# Point mutations in a minibinder against a Halopelagius protein

The target was a halobacterial output domain-containing protein from Halopelagius.

Target sequence: MNSPNENSNYRPSVAVVEHVAEHLDSDPLALKPLSNAIDPDVLDTFAETGSVAPDSELRFSYLGCDVVVFGDGRVQLSQADDAGDSSDRDE

Starting binder sequence: SLLAAAMMSLRQKLIMLIFIQKLLGKYKMKERKEIEKEGLSGEEKERKIEELAEKFFEKHKKAIARALEIGPDFTRKEIEKIVKAVLAQ

Structure prediction before any mutation:
């Protein structure tokens, strides 16, 4: 059985920087520090296997982007928030 | 060497960058004030930053190597580069 440390290169904290840099069309190595917005260990611990439910959400702002990190380690960016389902009832 | 430095992917560089930024953030107020207080020139500032990066690497090289699963000697130049970038912000 593979241990949790077998693939230590993937980190949600890294994925956040990558997604934000892509969104901003910027060099990920030149972004202002993620640690100014959120503790990177908080992100990585939140998404550890067995820490929370896979669809649990941790949300924060970084460089003007609304970031969502899921319990299974997925990262998504939201332009405004998660309210996309609140207004679409009668369209 | 090509084997050491060239095999460091963008993702590994980001892991190192984020890790170093966190460690420097805890002590950044003191080191930052030393650099800003002196009114250093570009060259003098760069040398001071390099000295701080070297000391930082020696203090934390085992932790960095463990986090990246690579030898500490392979990461010295990248660590100094990252520390320089962080301190220049």
């Amino acid at each position: 059985m593979n241990s949790p440390n077998e693939n230590s290169n993937y980190r949600p904290s890294v994925a956040v920087v990558e997604h934000v840099a892509e969104h901003l069309d910027s060099d990920p190595l030149a972004l202002k520090p993620l640690s100014n917005a959120i503790d990177p260990d908080v992100l990585d611990t939140f998404a550890e296997t067995g820490s929370v439910a896979p669809d649990s959400e941790l949300r924060f702002s970084y460089l003007g982007c609304d970031v969502v990190v899921f319990g299974d380690g997925r990262v998504q960016l939201s332009q405004a928030d998660d309210a996309g389902d609140s207004s679409d009832r009668d369209e | 060497s090509l084997l050491a430095a060239a095999m460091m992917s963008l993702r590994q560089k980001l892991i190192m960058l984020i890790f170093i930024q966190k460690l420097l953030g805890k002590y950044k107020m003191k080191e930052r004030k030393e650099i800003e207080k002196e009114g250093l020139s570009g060259e003098e500032k760069e040398r001071k930053i390099e000295e701080l990066a070297e000391k930082f690497f020696e203090k934390h090289k085992k932790a960095i190597a463990r986090a990246l699963e690579i030898g500490p000697d392979f990461t010295r130049k990248e660590i100094e580069k990252i520390v320089k970038a962080v301190l220049a912000q």

All structures were generated by a model, and the effects on binding were predicted from them, not measured.

## 1. Design H60Q

His60, in helix 3 of the binder, had no consistent contact with the target. Replacing it with glutamine increased predicted affinity, and this design became the reference. Gln60 hydrogen-bonded to the backbone of target Leu31, and the binder shifted, bringing its Phe57 against target Ala30 while losing some packing at its Leu10 and Lys22. The flexible amide probably reached a backbone group that the histidine ring could not.

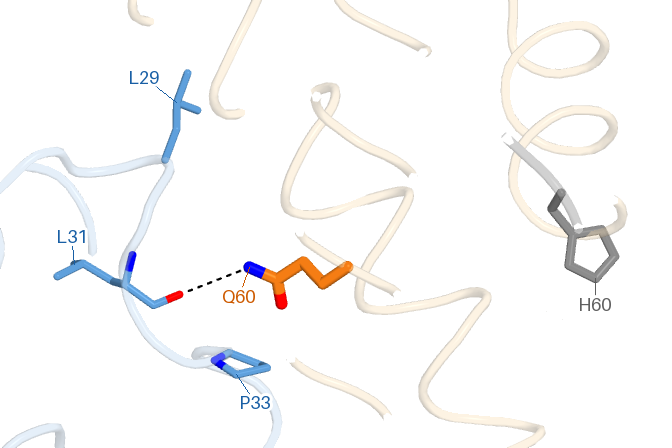
H60Q near target Leu29, Leu31 and Pro33, with the old binder overlaid on the new pose (old side chain gray, new orange, target residues blue). Only one of the repeated predictions is pictured each time, with dashes for its possible hydrogen bonds; a bond that most other predictions lack is treated as absent in the text.

## 2. Design Q60K

Binder Gln60, hydrogen-bonded to the backbone of target Leu31, was changed to lysine. Predicted affinity decreased sharply, and glutamine was kept. The variant could not be placed reliably on the target, so its contacts offered no explanation, although a charged amine may be a poor substitute for a neutral amide here.

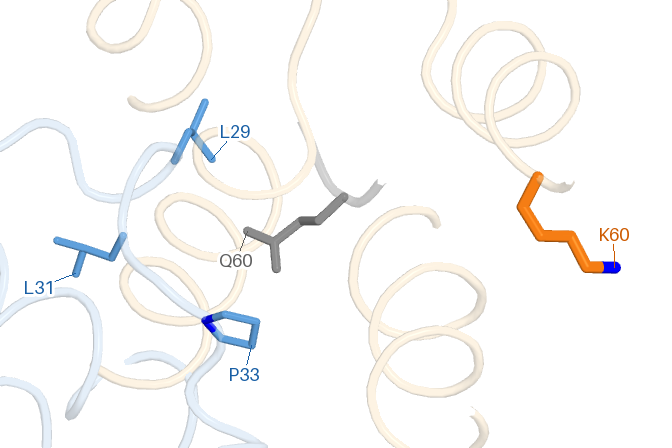
Q60K overlaid on the earlier pose, with target Leu29, Leu31 and Pro33.

## 3. Design F57W

Phe57, in binder helix 3, lay against target Ala30, Leu31 and Lys32. Tryptophan in its place decreased predicted affinity and was not retained. The binding geometry became uncertain, possibly because the larger indole did not fit along this stretch of the target.

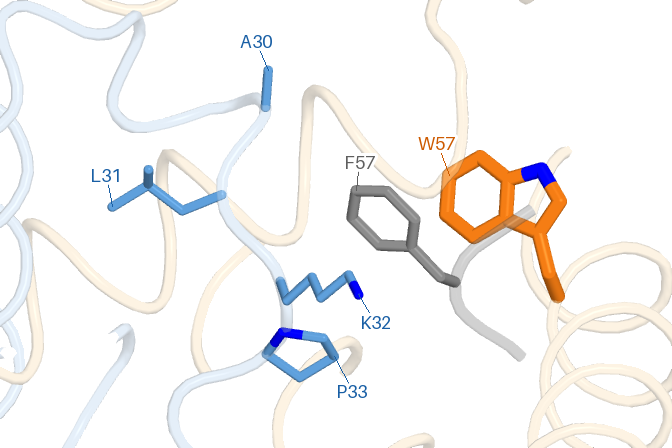
F57W overlaid on the earlier pose, with target Ala30 through Pro33.

## 4. Design K28R

Lys28, in binder helix 2, hydrogen-bonded to target Asn36 and was mutated to arginine. A large increase in predicted affinity made this design the reference. Arg28 kept that bond, packed against Asn36 and also bonded to the backbone of target Ser35. In this background, the broad guanidinium group may have helped by bridging the neighboring residues. Elsewhere, binder Lys22 settled against target Pro40 and Asp41 and approached the like-charged target Arg11, which lost its contact with binder Ile15.

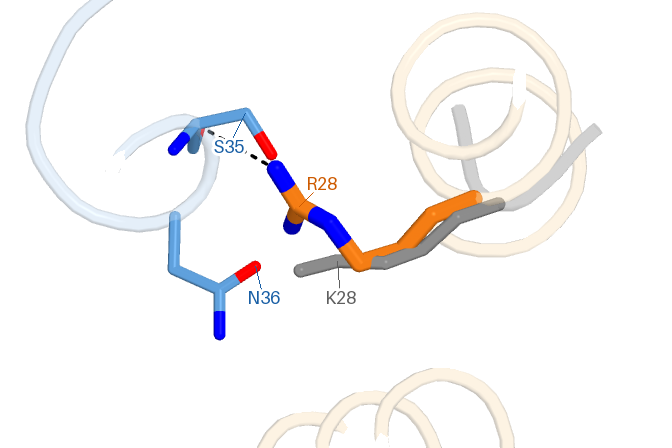
K28R beside target Ser35 and Asn36.

## 5. Design Q21D

Aspartate replaced binder Gln21, a helix 2 residue that rested on target Pro33 and hydrogen-bonded to the backbone of target Leu34. Predicted affinity increased markedly, and the mutation joined H60Q and K28R in the reference. Asp21 preserved those interactions and added packing against target Ser35, with hydrogen bonds to its backbone and side chain. Backbone NH groups at the start of a helical turn often lack partners, so a short carboxylate plausibly suited this part of the target.

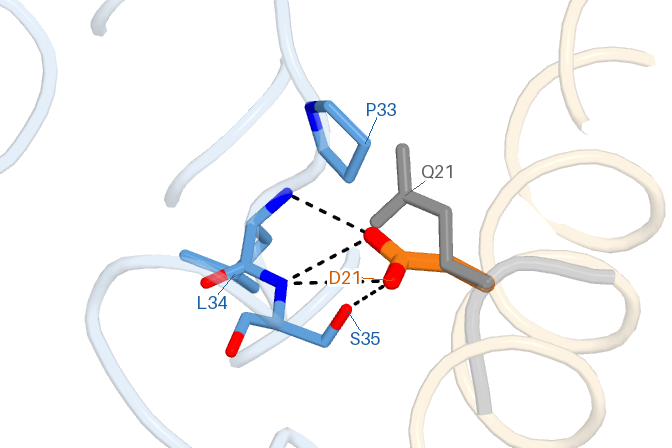
Q21D with target Pro33, Leu34 and Ser35.

## 6. Design R28Y

Binder Arg28, which hydrogen-bonded to target Asn36 and the Ser35 backbone, was exchanged for tyrosine. Predicted affinity was essentially unchanged, and the reference stood. Tyr28 packed against target Asn36 without those bonds. Binder Met29 gained contact with target Asp39, and the packing of binder Asp21 moved from target Ser35 to Leu34. The new packing may have compensated, or arginine's bonds may have mattered less once Asp21 engaged Ser35.

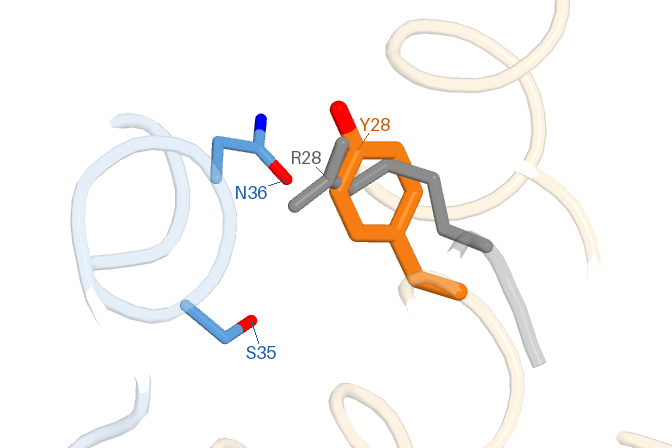
R28Y beside target Ser35 and Asn36.

## 7. Design L68M

Leu68, in binder helix 3, packed against target Leu29. With methionine there, predicted affinity stayed about level, so leucine was retained. Met68 only grazed Leu29, suggesting that a flexible aliphatic side chain was acceptable even with looser contact.

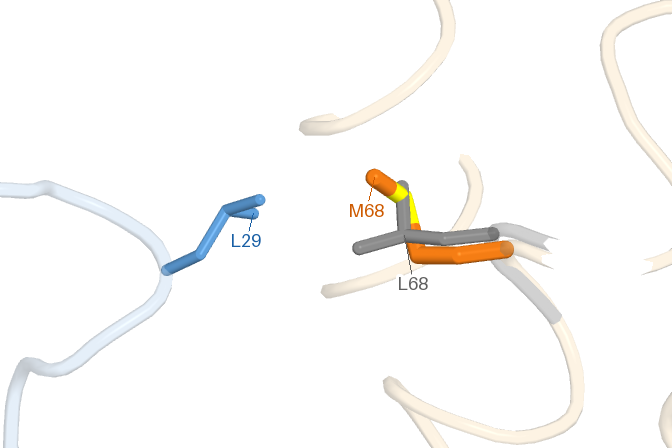
L68M near target Leu29.

## 8. Design L68F

The same binder leucine, in contact with target Leu29, was next mutated to phenylalanine. The result was a steep decrease in predicted affinity, and the design was dropped. No dependable arrangement of the complex emerged. Since methionine was tolerated, the rigid, wide ring may have crowded either the interface or the binder's own helices.

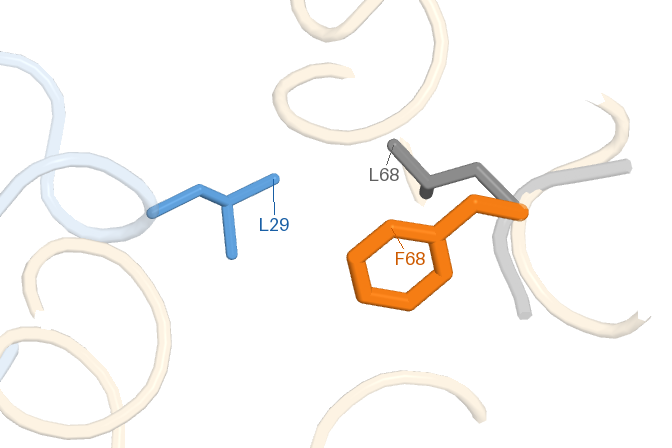
L68F overlaid on the earlier pose, with target Leu29.

## 9. Design M7N

Met7, in binder helix 1, made no persistent target contact and was changed to asparagine. Predicted affinity showed no clear change, and the mutation was not carried forward. Asn7 did not engage the target either, consistent with a position outside the interface.

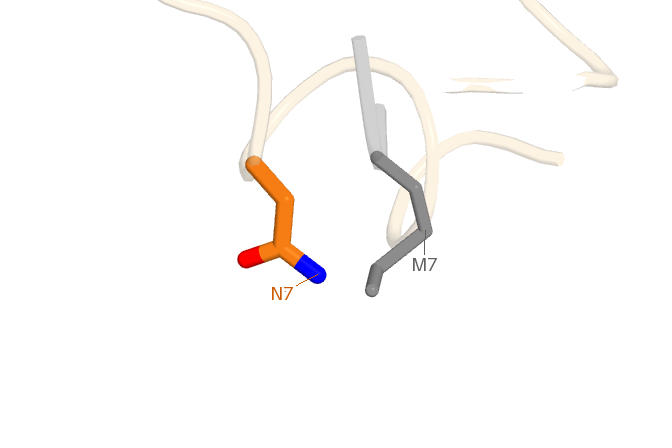
M7N, with no target residue close enough to be drawn.

## 10. Design R28Q

Glutamine was substituted for binder Arg28, the hydrogen-bond partner of target Asn36 and the Ser35 backbone. The design roughly matched the reference in predicted affinity, and arginine stayed. Gln28 bonded only to Asn36, while binder Asp21 gained packing against target Leu34. Together with the tyrosine result, this suggested that position 28 needed neither a positive charge nor the backbone bond when Asp21 was present.

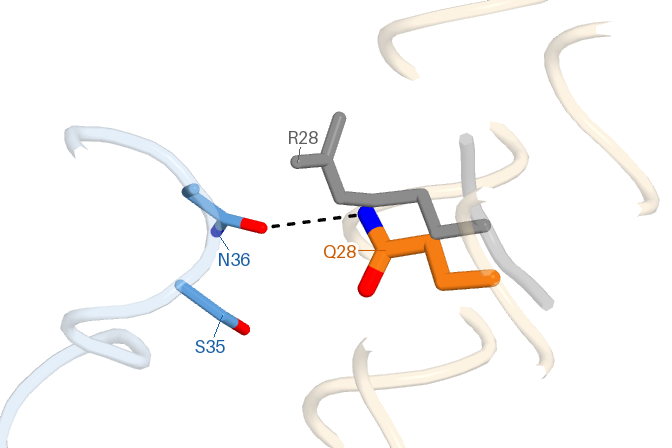
R28Q beside target Ser35 and Asn36.

## 11. Design K22R

Lys22, in binder helix 2, formed salt bridges with target Asp41 and Asp44, packed against target Pro40 and Asp41, and sat near the positive target Arg11. Mutation to arginine left predicted affinity about the same, and lysine was kept. Arg22 maintained the salt bridges but lost both the Pro40 contact and the close approach to Arg11. Either cation appeared able to serve this acidic patch.

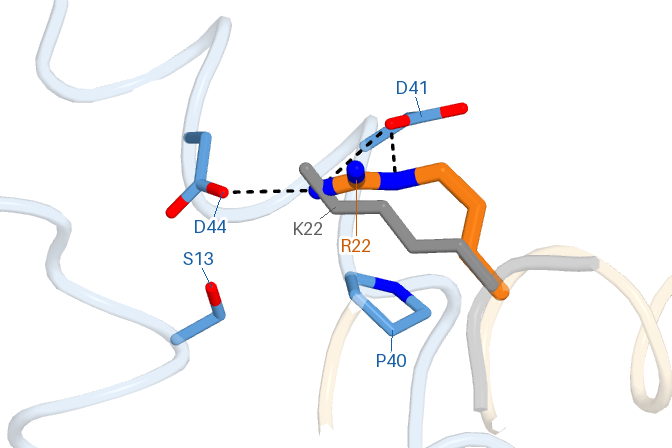
K22R with target Ser13, Pro40, Asp41 and Asp44.

## 12. Design K13L

Binder Lys13, which lay against target Leu29 from helix 2, was replaced by leucine. No appreciable change in predicted affinity followed, and the reference was retained. Leu13 touched the same residue, so the lysine had probably contributed through its hydrocarbon stem rather than its charge.

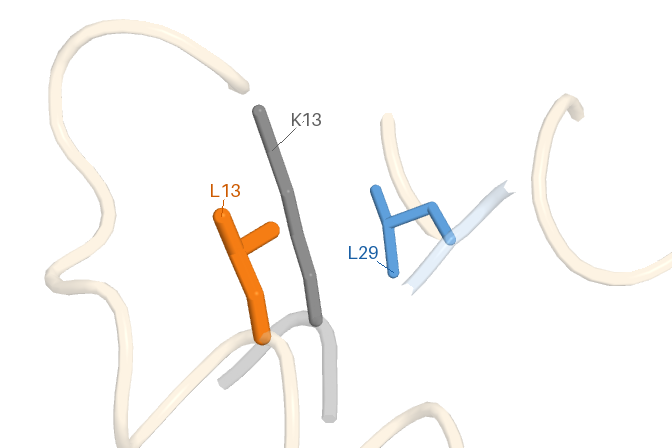
K13L near target Leu29.

## 13. Design I64L

Ile64, in binder helix 3, made only marginal contact with target Leu29. Predicted affinity held steady when it became leucine, and the mutation was not adopted. Leu64 packed against Leu29, as did binder Leu10 and Leu14, and Leu10 also met target Pro28. The contacts did not explain why this extra packing brought no benefit.

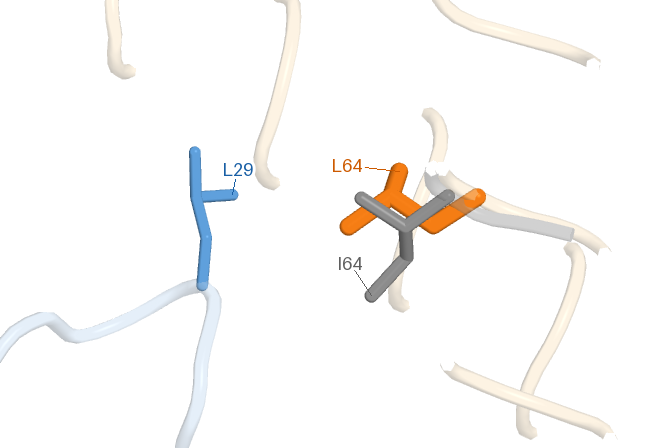
I64L near target Leu29.

## 14. Design L10I

Leu10, in binder helix 2, lightly brushed target Glu18 and Pro28 and was changed to isoleucine. The effect on predicted affinity was negligible, so leucine remained. Ile10 had only a faint contact with Pro28. Moving the side-chain branch probably mattered little at such a peripheral site.

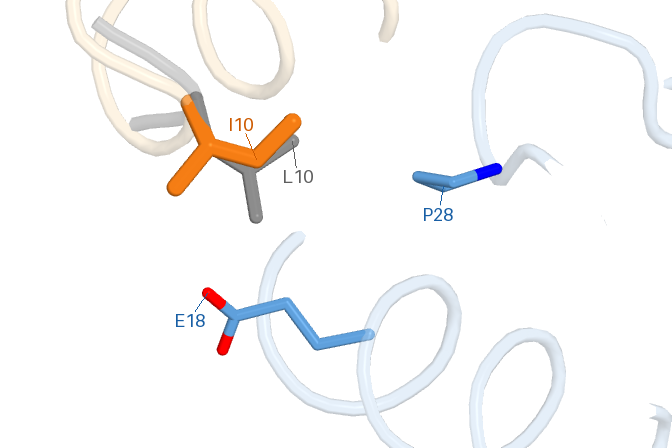
L10I with target Glu18 and Pro28.

## 15. Design K22L

Leucine replaced binder Lys22, which paired with target Asp41 and Asp44 and lay against target Pro40. Predicted affinity decreased substantially, and the design was discarded. Leu22 still packed against Pro40 and Asp41 but could not form salt bridges. Given that arginine was tolerated, positive charge seemed to be the important property, outweighing any repulsion from target Arg11.

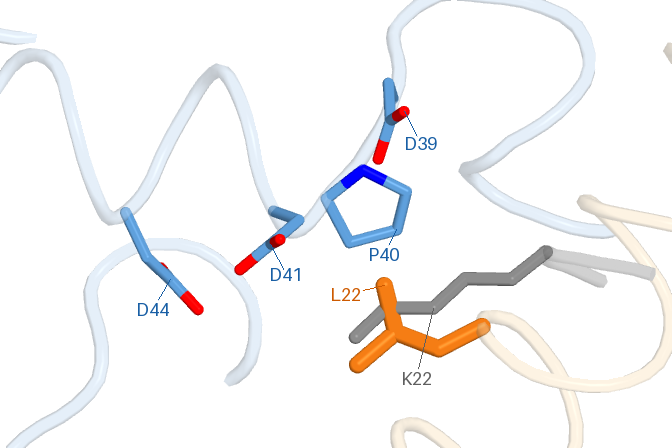
K22L with target Asp39, Pro40, Asp41 and Asp44.

## 16. Design D21H

Binder Asp21 packed against target Pro33 and Ser35 and hydrogen-bonded to the target's Leu34–Ser35 backbone and Ser35 hydroxyl. With histidine in its place, predicted affinity decreased, and aspartate was kept. His21 retained the Pro33 contact and the Leu34 bond, but only a backbone-mediated bond to Ser35 remained. Binder Arg28 gained packing against target Asn36, and binder Gln60 recovered its bond to the target Leu31 backbone, without offsetting the loss. Like glutamine, histidine probably could not reproduce the compact carboxylate's hold on Ser35.

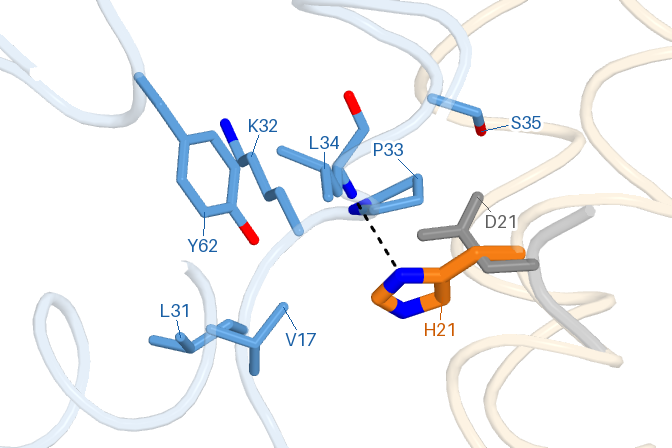
D21H with target Val17, Leu31 through Ser35, and Tyr62.

## 17. Design L10F

Binder Leu10, just within reach of target Glu18 and Pro28, was mutated to phenylalanine. Predicted affinity remained comparable, and the reference was unchanged. Phe10 packed against both residues, while binder Asp21 gained contact with target Leu34 and binder Ile64 with target Leu29. As with isoleucine, the result suggested that this edge position had little influence.

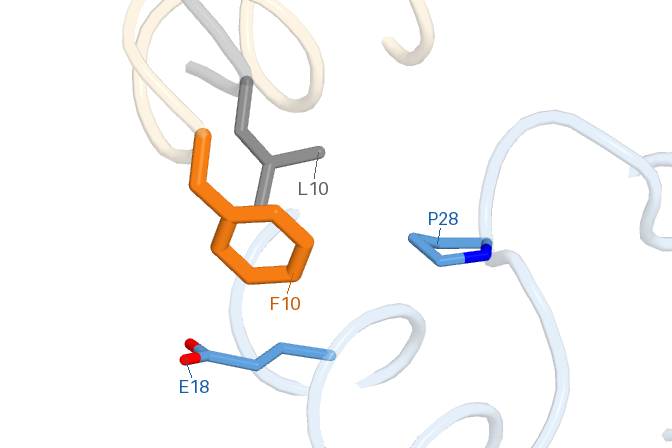
L10F with target Glu18 and Pro28.

## Final design and target preferences

The best design was H60Q/K28R/Q21D, whose predicted affinity was greatly increased over that of the starting binder.

Final binder sequence: SLLAAAMMSLRQKLIMLIFIDKLLGKYRMKERKEIEKEGLSGEEKERKIEELAEKFFEKQKKAIARALEIGPDFTRKEIEKIVKAVLAQ

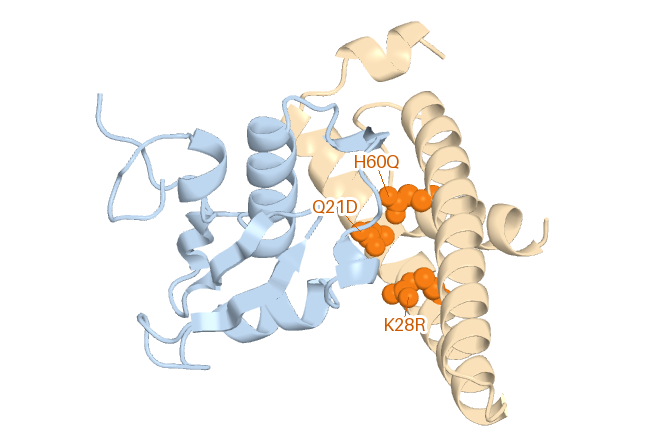
The whole final complex, with the target pale blue, the binder pale orange and the side chains of H60Q/K28R/Q21D as orange spheres.

The predictions favored a binder whose helix 2 supplied well-placed polar groups. Position 21 did best with aspartate, bonded to target Leu34 and Ser35. Position 22 called for lysine or arginine facing target Asp41 and Asp44, and binder Lys26 also paired with Asp41. At position 28, beside target Asn36, arginine outperformed lysine, although tyrosine and glutamine served about as well as arginine once Asp21 was present.

In binder helix 3, the predictions favored phenylalanine at position 57, along target Leu31 to Pro33, and glutamine at position 60, which rested on target Pro33 in the final model. Leucine or methionine suited position 68, near target Leu29. Binder Leu14, Leu17 and Ile18 provided nonpolar packing around target Val14, Pro28 and Leu29, but were never varied.

The changes to avoid, by these predictions, were removing the charge at binder position 22, returning to glutamine or using histidine at 21, placing lysine at 60, and introducing tryptophan at 57 or phenylalanine at 68. Extra packing from positions 10 and 64 brought no predicted gain.